# Fitting a minibinder to a Pseudomonas LuxR regulator

A tyrosine sits in a helix near the end of our target, a LuxR family transcriptional regulator from Pseudomonas. Its broad ring shares the site with leucines, isoleucines and several charged side chains.

Target sequence: MPHTLLPHIGRAIASIGSGHFSSLFHTLIDKQLAVDATHLSSLPQPWQSPPASEVPVFNETVTSSRGTLLLSDSIHLYPVQASESFSCKITVFRALPAQAFSPSERRQLSDITPLLFSILEKHVNALQLAMPSSELRKTESLEERFQERLRETGLSLSERETQVCLGLLAGHTALEQAERLMLKVNTVGSYQRRAAIKLGISGRNSLMRWMYASSEGVFSAC

Starting 66-residue minibinder: MSEEEREELLEQYWGARSAFRAAAEIDEDGNLVFSETMRRLYDELEDEFEEFLAELDDDDDDDDDD

Every structure and binding change here is a computational prediction, not an observation. Each variant mutates the best binder so far, called the template, and is compared with it.

## W14L, A22D and D63E

W14 and A22 sit in the binder's first helix, D63 in its acidic tail. The starting design has no reliable pose, so their contacts are unknown. After these mutations, predicted affinity is higher, and this becomes the template.

L14 rests on target Y212, D22 forms a salt bridge with target K122, and E63 finds no lasting partner. The two helix changes plausibly help, though neither is tested alone.

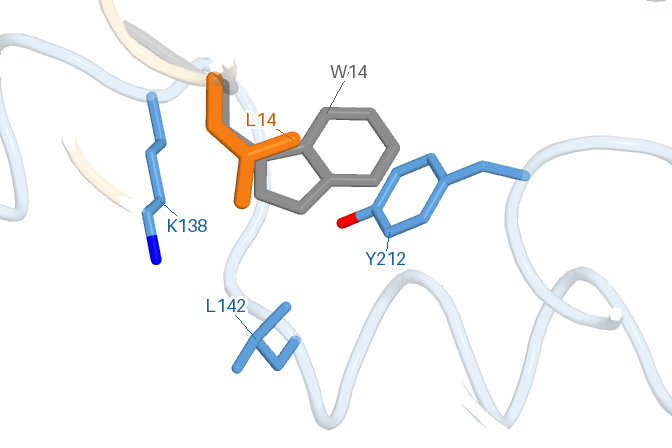
W14L near target K138, L142 and Y212, with the old binder overlaid on the new pose; old side chains are gray, new ones orange and target residues blue. Each close-up shows one of several predicted models, with close polar atoms joined by dashes; a bond that most other predictions lack is treated as absent in the text.

## A16R, L45M and D60N

A16 grazes target I9 and I13. In the second helix, L45 leans on target L6, and D60 brushes target S202, G203 and N205. Predicted affinity is about unchanged, so the template stays.

The pose shifts: R16 meets target G10 and I13, M45 keeps target L6, and N60 has no steady partner. Contacts gained elsewhere may offset losses, including L14's with target Y212.

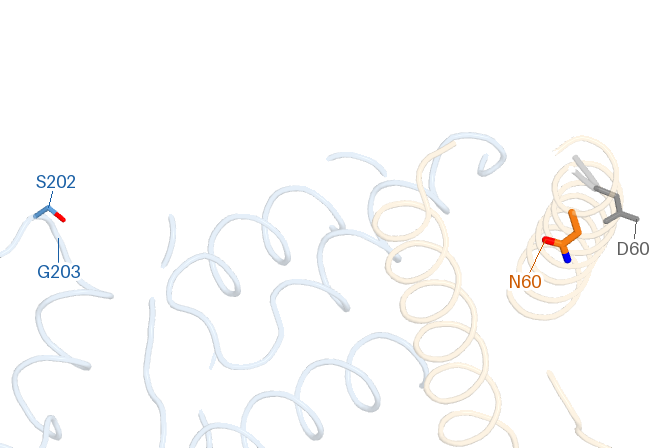
D60N beside target S202 and G203.

## E44D, L45D and E50I

In the second helix, L45 contacts target L6, while E44 and E50 only skim target M1 and R209, respectively. Computationally, this variant binds far less favorably than the template and is dropped.

No dependable pose remains. A charged aspartate beside target L6 could be costly, and aspartate is also a poor helix former, but the three effects cannot be separated.

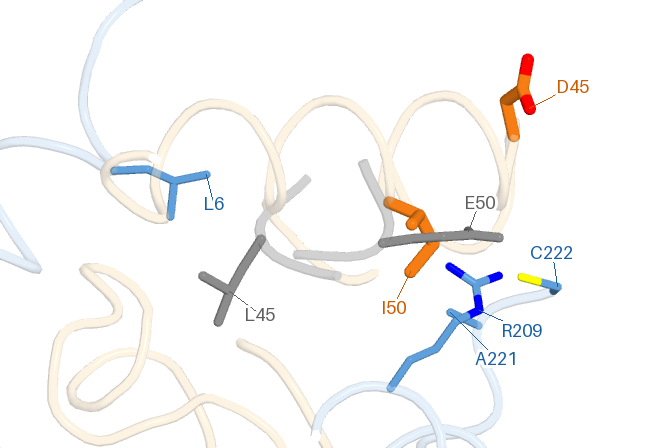
E50I and L45D overlaid on the earlier pose, with target L6 and R209.

## L14M, F20N and N31T

L14 lies against target Y212 and F20 against target I9 and L115; N31, in a strand, has no regular partner. With these mutations, the binder is expected to bind far less avidly, and the template stands.

The model cannot place it confidently. Replacing an aromatic ring with a small amide on a hydrophobic patch makes F20N a likely, though unproven, culprit.

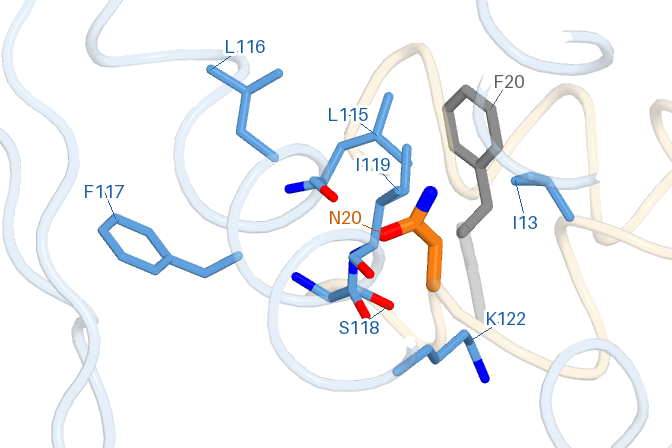
F20N overlaid on the earlier pose, near target I13, L115 and I119.

## L14W, R17M and A19L

L14 contacts target Y212, which R17 just reaches, and A19's backbone hydrogen-bonds to target S118. Predicted affinity after these mutations is much lower, so none is kept.

The pose becomes uncertain, as it is in the starting design, which also has W14. Extra bulk at 14 or 19 may crowd the interface.

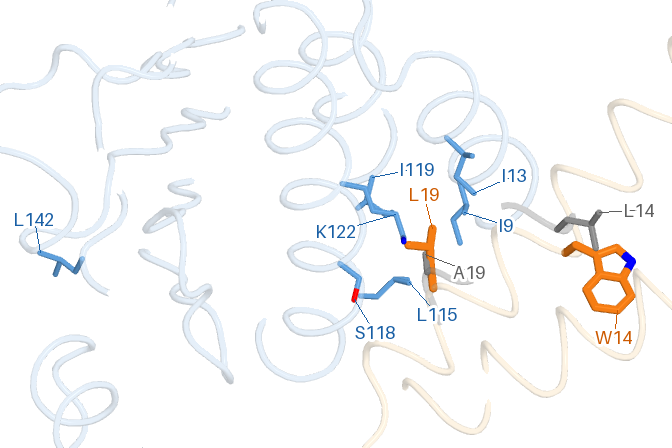
A19L and L14W with target residues including I13, S118 and L142.

## Q12A, R17E and F20L

Q12 rests on target G10, R17 grazes target Y212, and F20 covers target I9 and L115. Modelled affinity is reduced, and we keep the template.

There is no trustworthy pose to inspect. Leucine may cover the patch less well than phenylalanine, but the shortened residue 12 or the charge reversal at 17 could also be responsible.

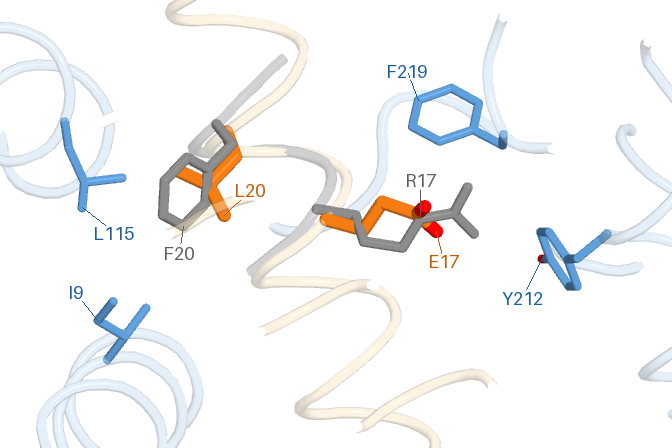
R17E and F20L overlaid on the earlier pose, with target I9, L115 and Y212.

## L45N

This single mutation replaces the leucine lying against target L6. Computationally, the variant binds far more favorably and becomes the template.

N45 hardly touches target L6, and the binder repositions. Q12 gains target A14, while binder L10 leaves target M208 and F20 leaves target I9. These contacts don't explain so large a gain. Perhaps a small, neutral side chain lets the whole binder settle better.

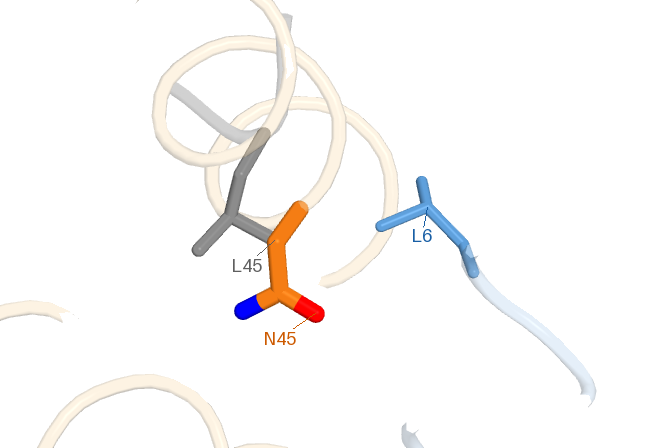
L45N beside target L6.

## A19V

A19 now contacts target K122 while keeping its backbone hydrogen bond to target S118. With valine, the binder is predicted to bind far less avidly, so the template holds.

V19 keeps both contacts and adds target I13 and I119, yet the pose shifts. Its branched side chain may be hard to accommodate in this template; the added contacts alone don't explain the loss.

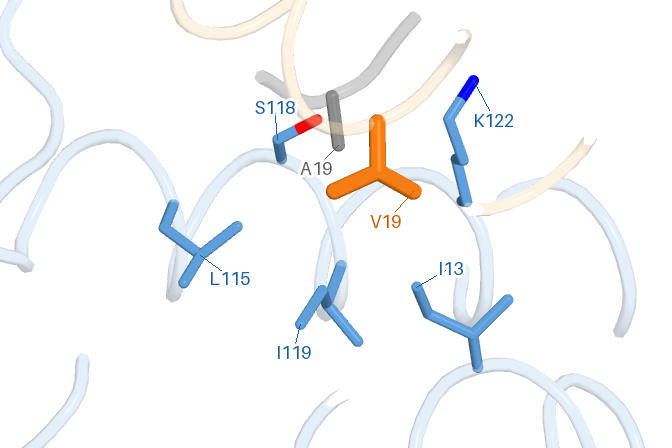
A19V among target I13, L115, S118, I119 and K122.

## E46D, E50M and D60M

E46 brushes target S214 and E50 target R209. D60 lies on target G203 and N205, hydrogen-bonding to the backbone of target R204, N205 and S206. After these mutations, computed affinity is about the same, and the template stays.

In a shifted pose, D46 has no stable contact, M50 meets target R209 and Y212, and M60 reaches a patch including target L168, Q192 and A196. New packing may merely compensate for the aspartate's lost hydrogen bonds.

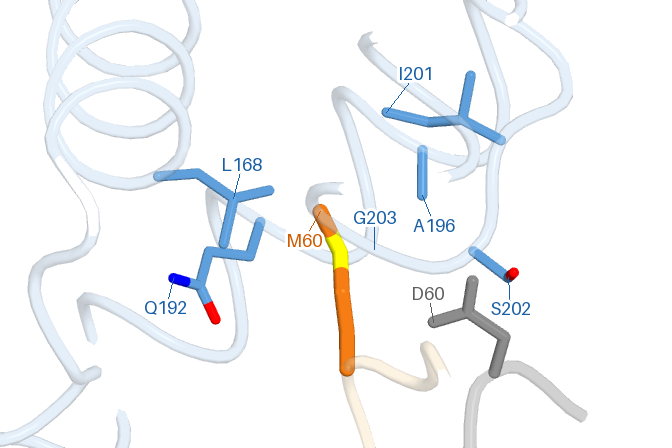
D60M near target L168, Q192, A196 and S202, with the old binder overlaid on the new pose.

## A54Q, D60E and D65S

A54 skims target R209, D60 hydrogen-bonds to the backbone of target R204 through S206, and D65 in the tail has no steady partner. Predicted affinity is essentially unchanged, so none carries forward.

Q54 and S65 add nothing new, and E60 keeps only a hydrogen bond to target N205. Position 60 appears tolerant.

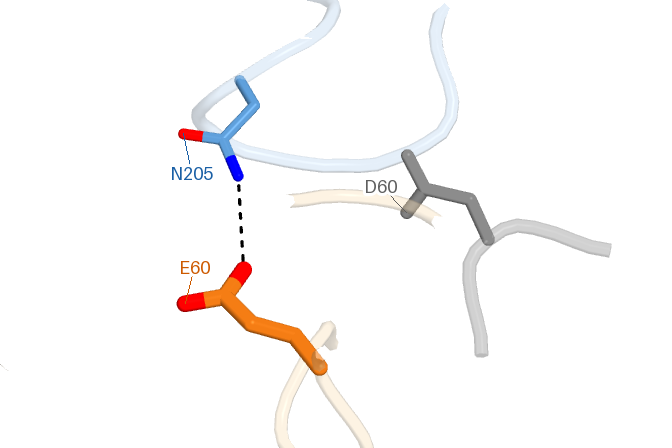
D60E beside target N205, with the old binder overlaid on the new pose.

## S18Q

S18, in the first helix, hydrogen-bonds to target K122. In the model, the glutamine variant binds less favorably than the template and is set aside.

Q18 only grazes the lysine. As the pose moves, F20 regains target I9, but Q12 loses target A14 and R17 loses its hydrogen bond to target Y212's backbone. The missing hydrogen bonds may account for the decline.

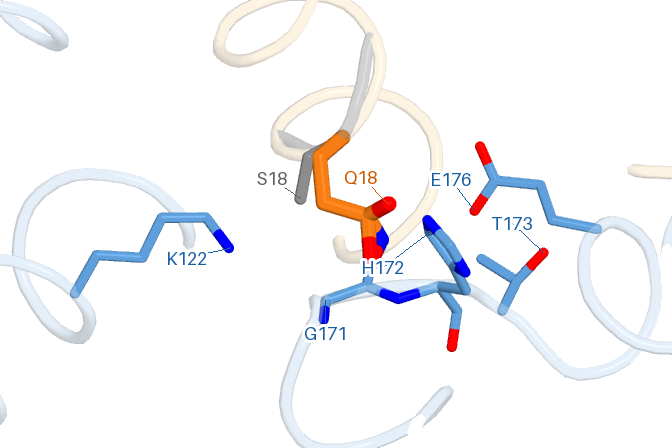
S18Q near target K122, H172 and E176, with the old binder overlaid on the new pose.

## Q12N, A19V and F49E

Q12 contacts target G10 and A14, A19 meets target S118 and K122, and F49 lies on target Y212. With these mutations, the model expects far weaker binding, and the template remains.

No convincing pose emerges. A19V is already harmful alone here, and swapping an aromatic neighbor of the tyrosine for a carboxylate may add to the damage.

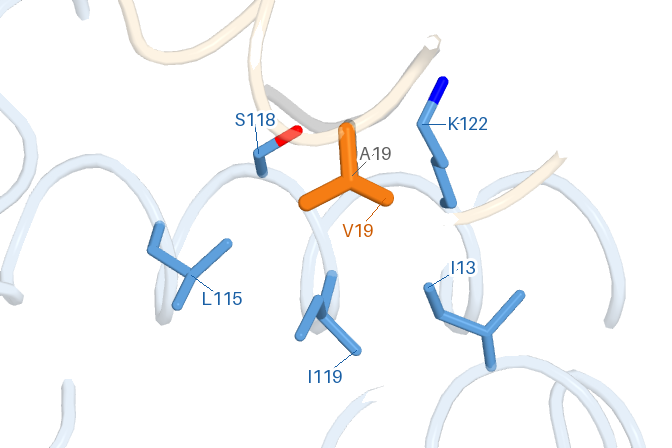
A19V with target I13, L115, S118, I119 and K122.

## A16I, S18Q and A19V

A16 lightly touches target I9 and I13, S18 hydrogen-bonds to target K122, and A19 meets target S118 and K122. After these mutations, predicted affinity is higher, giving a new template.

I16 rests on target G10, and Q18 has no steady partner. V19 nestles among target I13, L115, I119 and K122, keeping its backbone bond to target S118. F20 recovers target I9, and binder S35 gains target D111.

S18Q and A19V each hurt alone, so context matters. Perhaps I16 seats the helix so that valine fits, but no variant isolates its role.

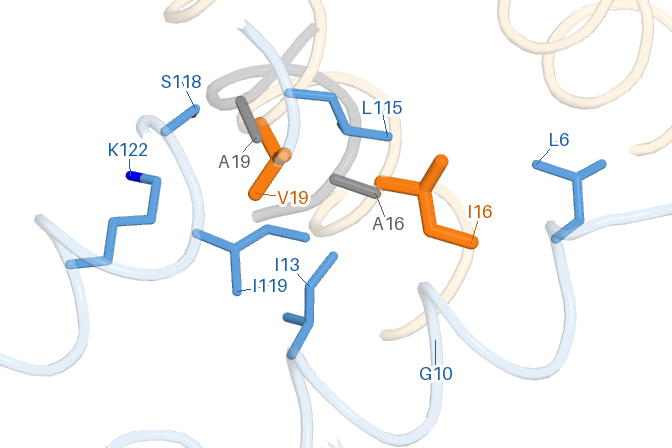
A19V and A16I with target G10, I13, L115, I119 and K122.

## L41M, E44K and E50Q

L41 contacts target L5 and L6, E44 hydrogen-bonds to target T4 and touches target L6, and E50 has no lasting partner. Computed affinity is about unchanged, and the template is retained.

M41 adds target I9, K44 trades the hydrogen bond for contact with target H3, and Q50 stays unengaged. Binder L10 loses target Y212 and D57 loses target S206, so gains and losses may cancel.

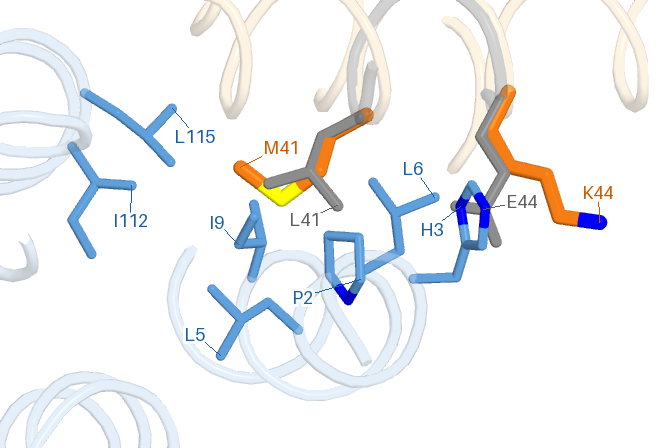
L41M and E44K near target H3, L5, L6 and I9.

## R17E, V19A and S35N

R17 hydrogen-bonds to target Y212's backbone, V19 fills the patch around target I13 and I119, and loop residue S35 bonds to target D111's backbone. Computationally, this variant binds less favorably and is not kept.

E17 forms a salt bridge with target R193, and N35 preserves serine's contacts, but A19 retains only its backbone bond. The pose shifts, with binder L10 and L14 leaving target Y212 and M38 leaving target P114. Lost hydrophobic packing probably outweighs the new charge pair.

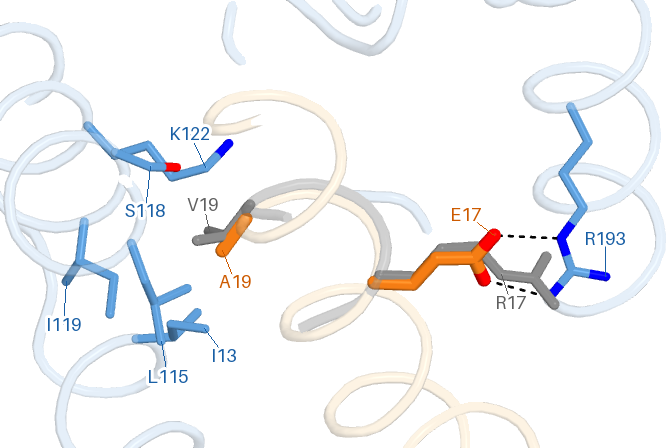
V19A and R17E with target I13, I119, K122 and R193, the old binder overlaid on the new pose.

## What this target wants

The best design carries W14L, A16I, S18Q, A19V, A22D, L45N and D63E. It has a confidently modelled interface and is predicted to bind far better than the start.

Final sequence: MSEEEREELLEQYLGIRQVFRDAAEIDEDGNLVFSETMRRLYDENEDEFEEFLAELDDDDDDEDDD

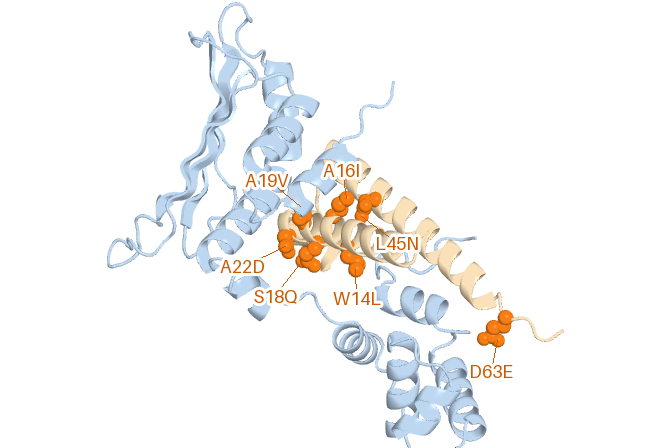
The final complex, with the target pale blue, the binder pale orange and side chains that differ from the start as orange spheres.

The predictions favor hydrophobic cover in two places. Binder L10, L14 and F49 gather around target Y212, while V19, F20, M38 and L41 cover the surface formed by target L5, L6, I9, I13, L115 and I119. Valine at 19 is favored only alongside I16 and Q18. At 45, beside target L6, small, neutral asparagine does better than leucine.

Polar contacts surround these patches. Binder D22, D57 and R39 pair with target K122, R209 and E216, respectively, and R17 hydrogen-bonds to target Y212's backbone. Position 60 accepts several side chains despite its many contacts.

The predictions discourage S18Q or A19V alone. With less certainty, since these appear only in combinations, they also discourage tryptophan at 14, replacing F20 or F49, and acidic residues at 17 or 45.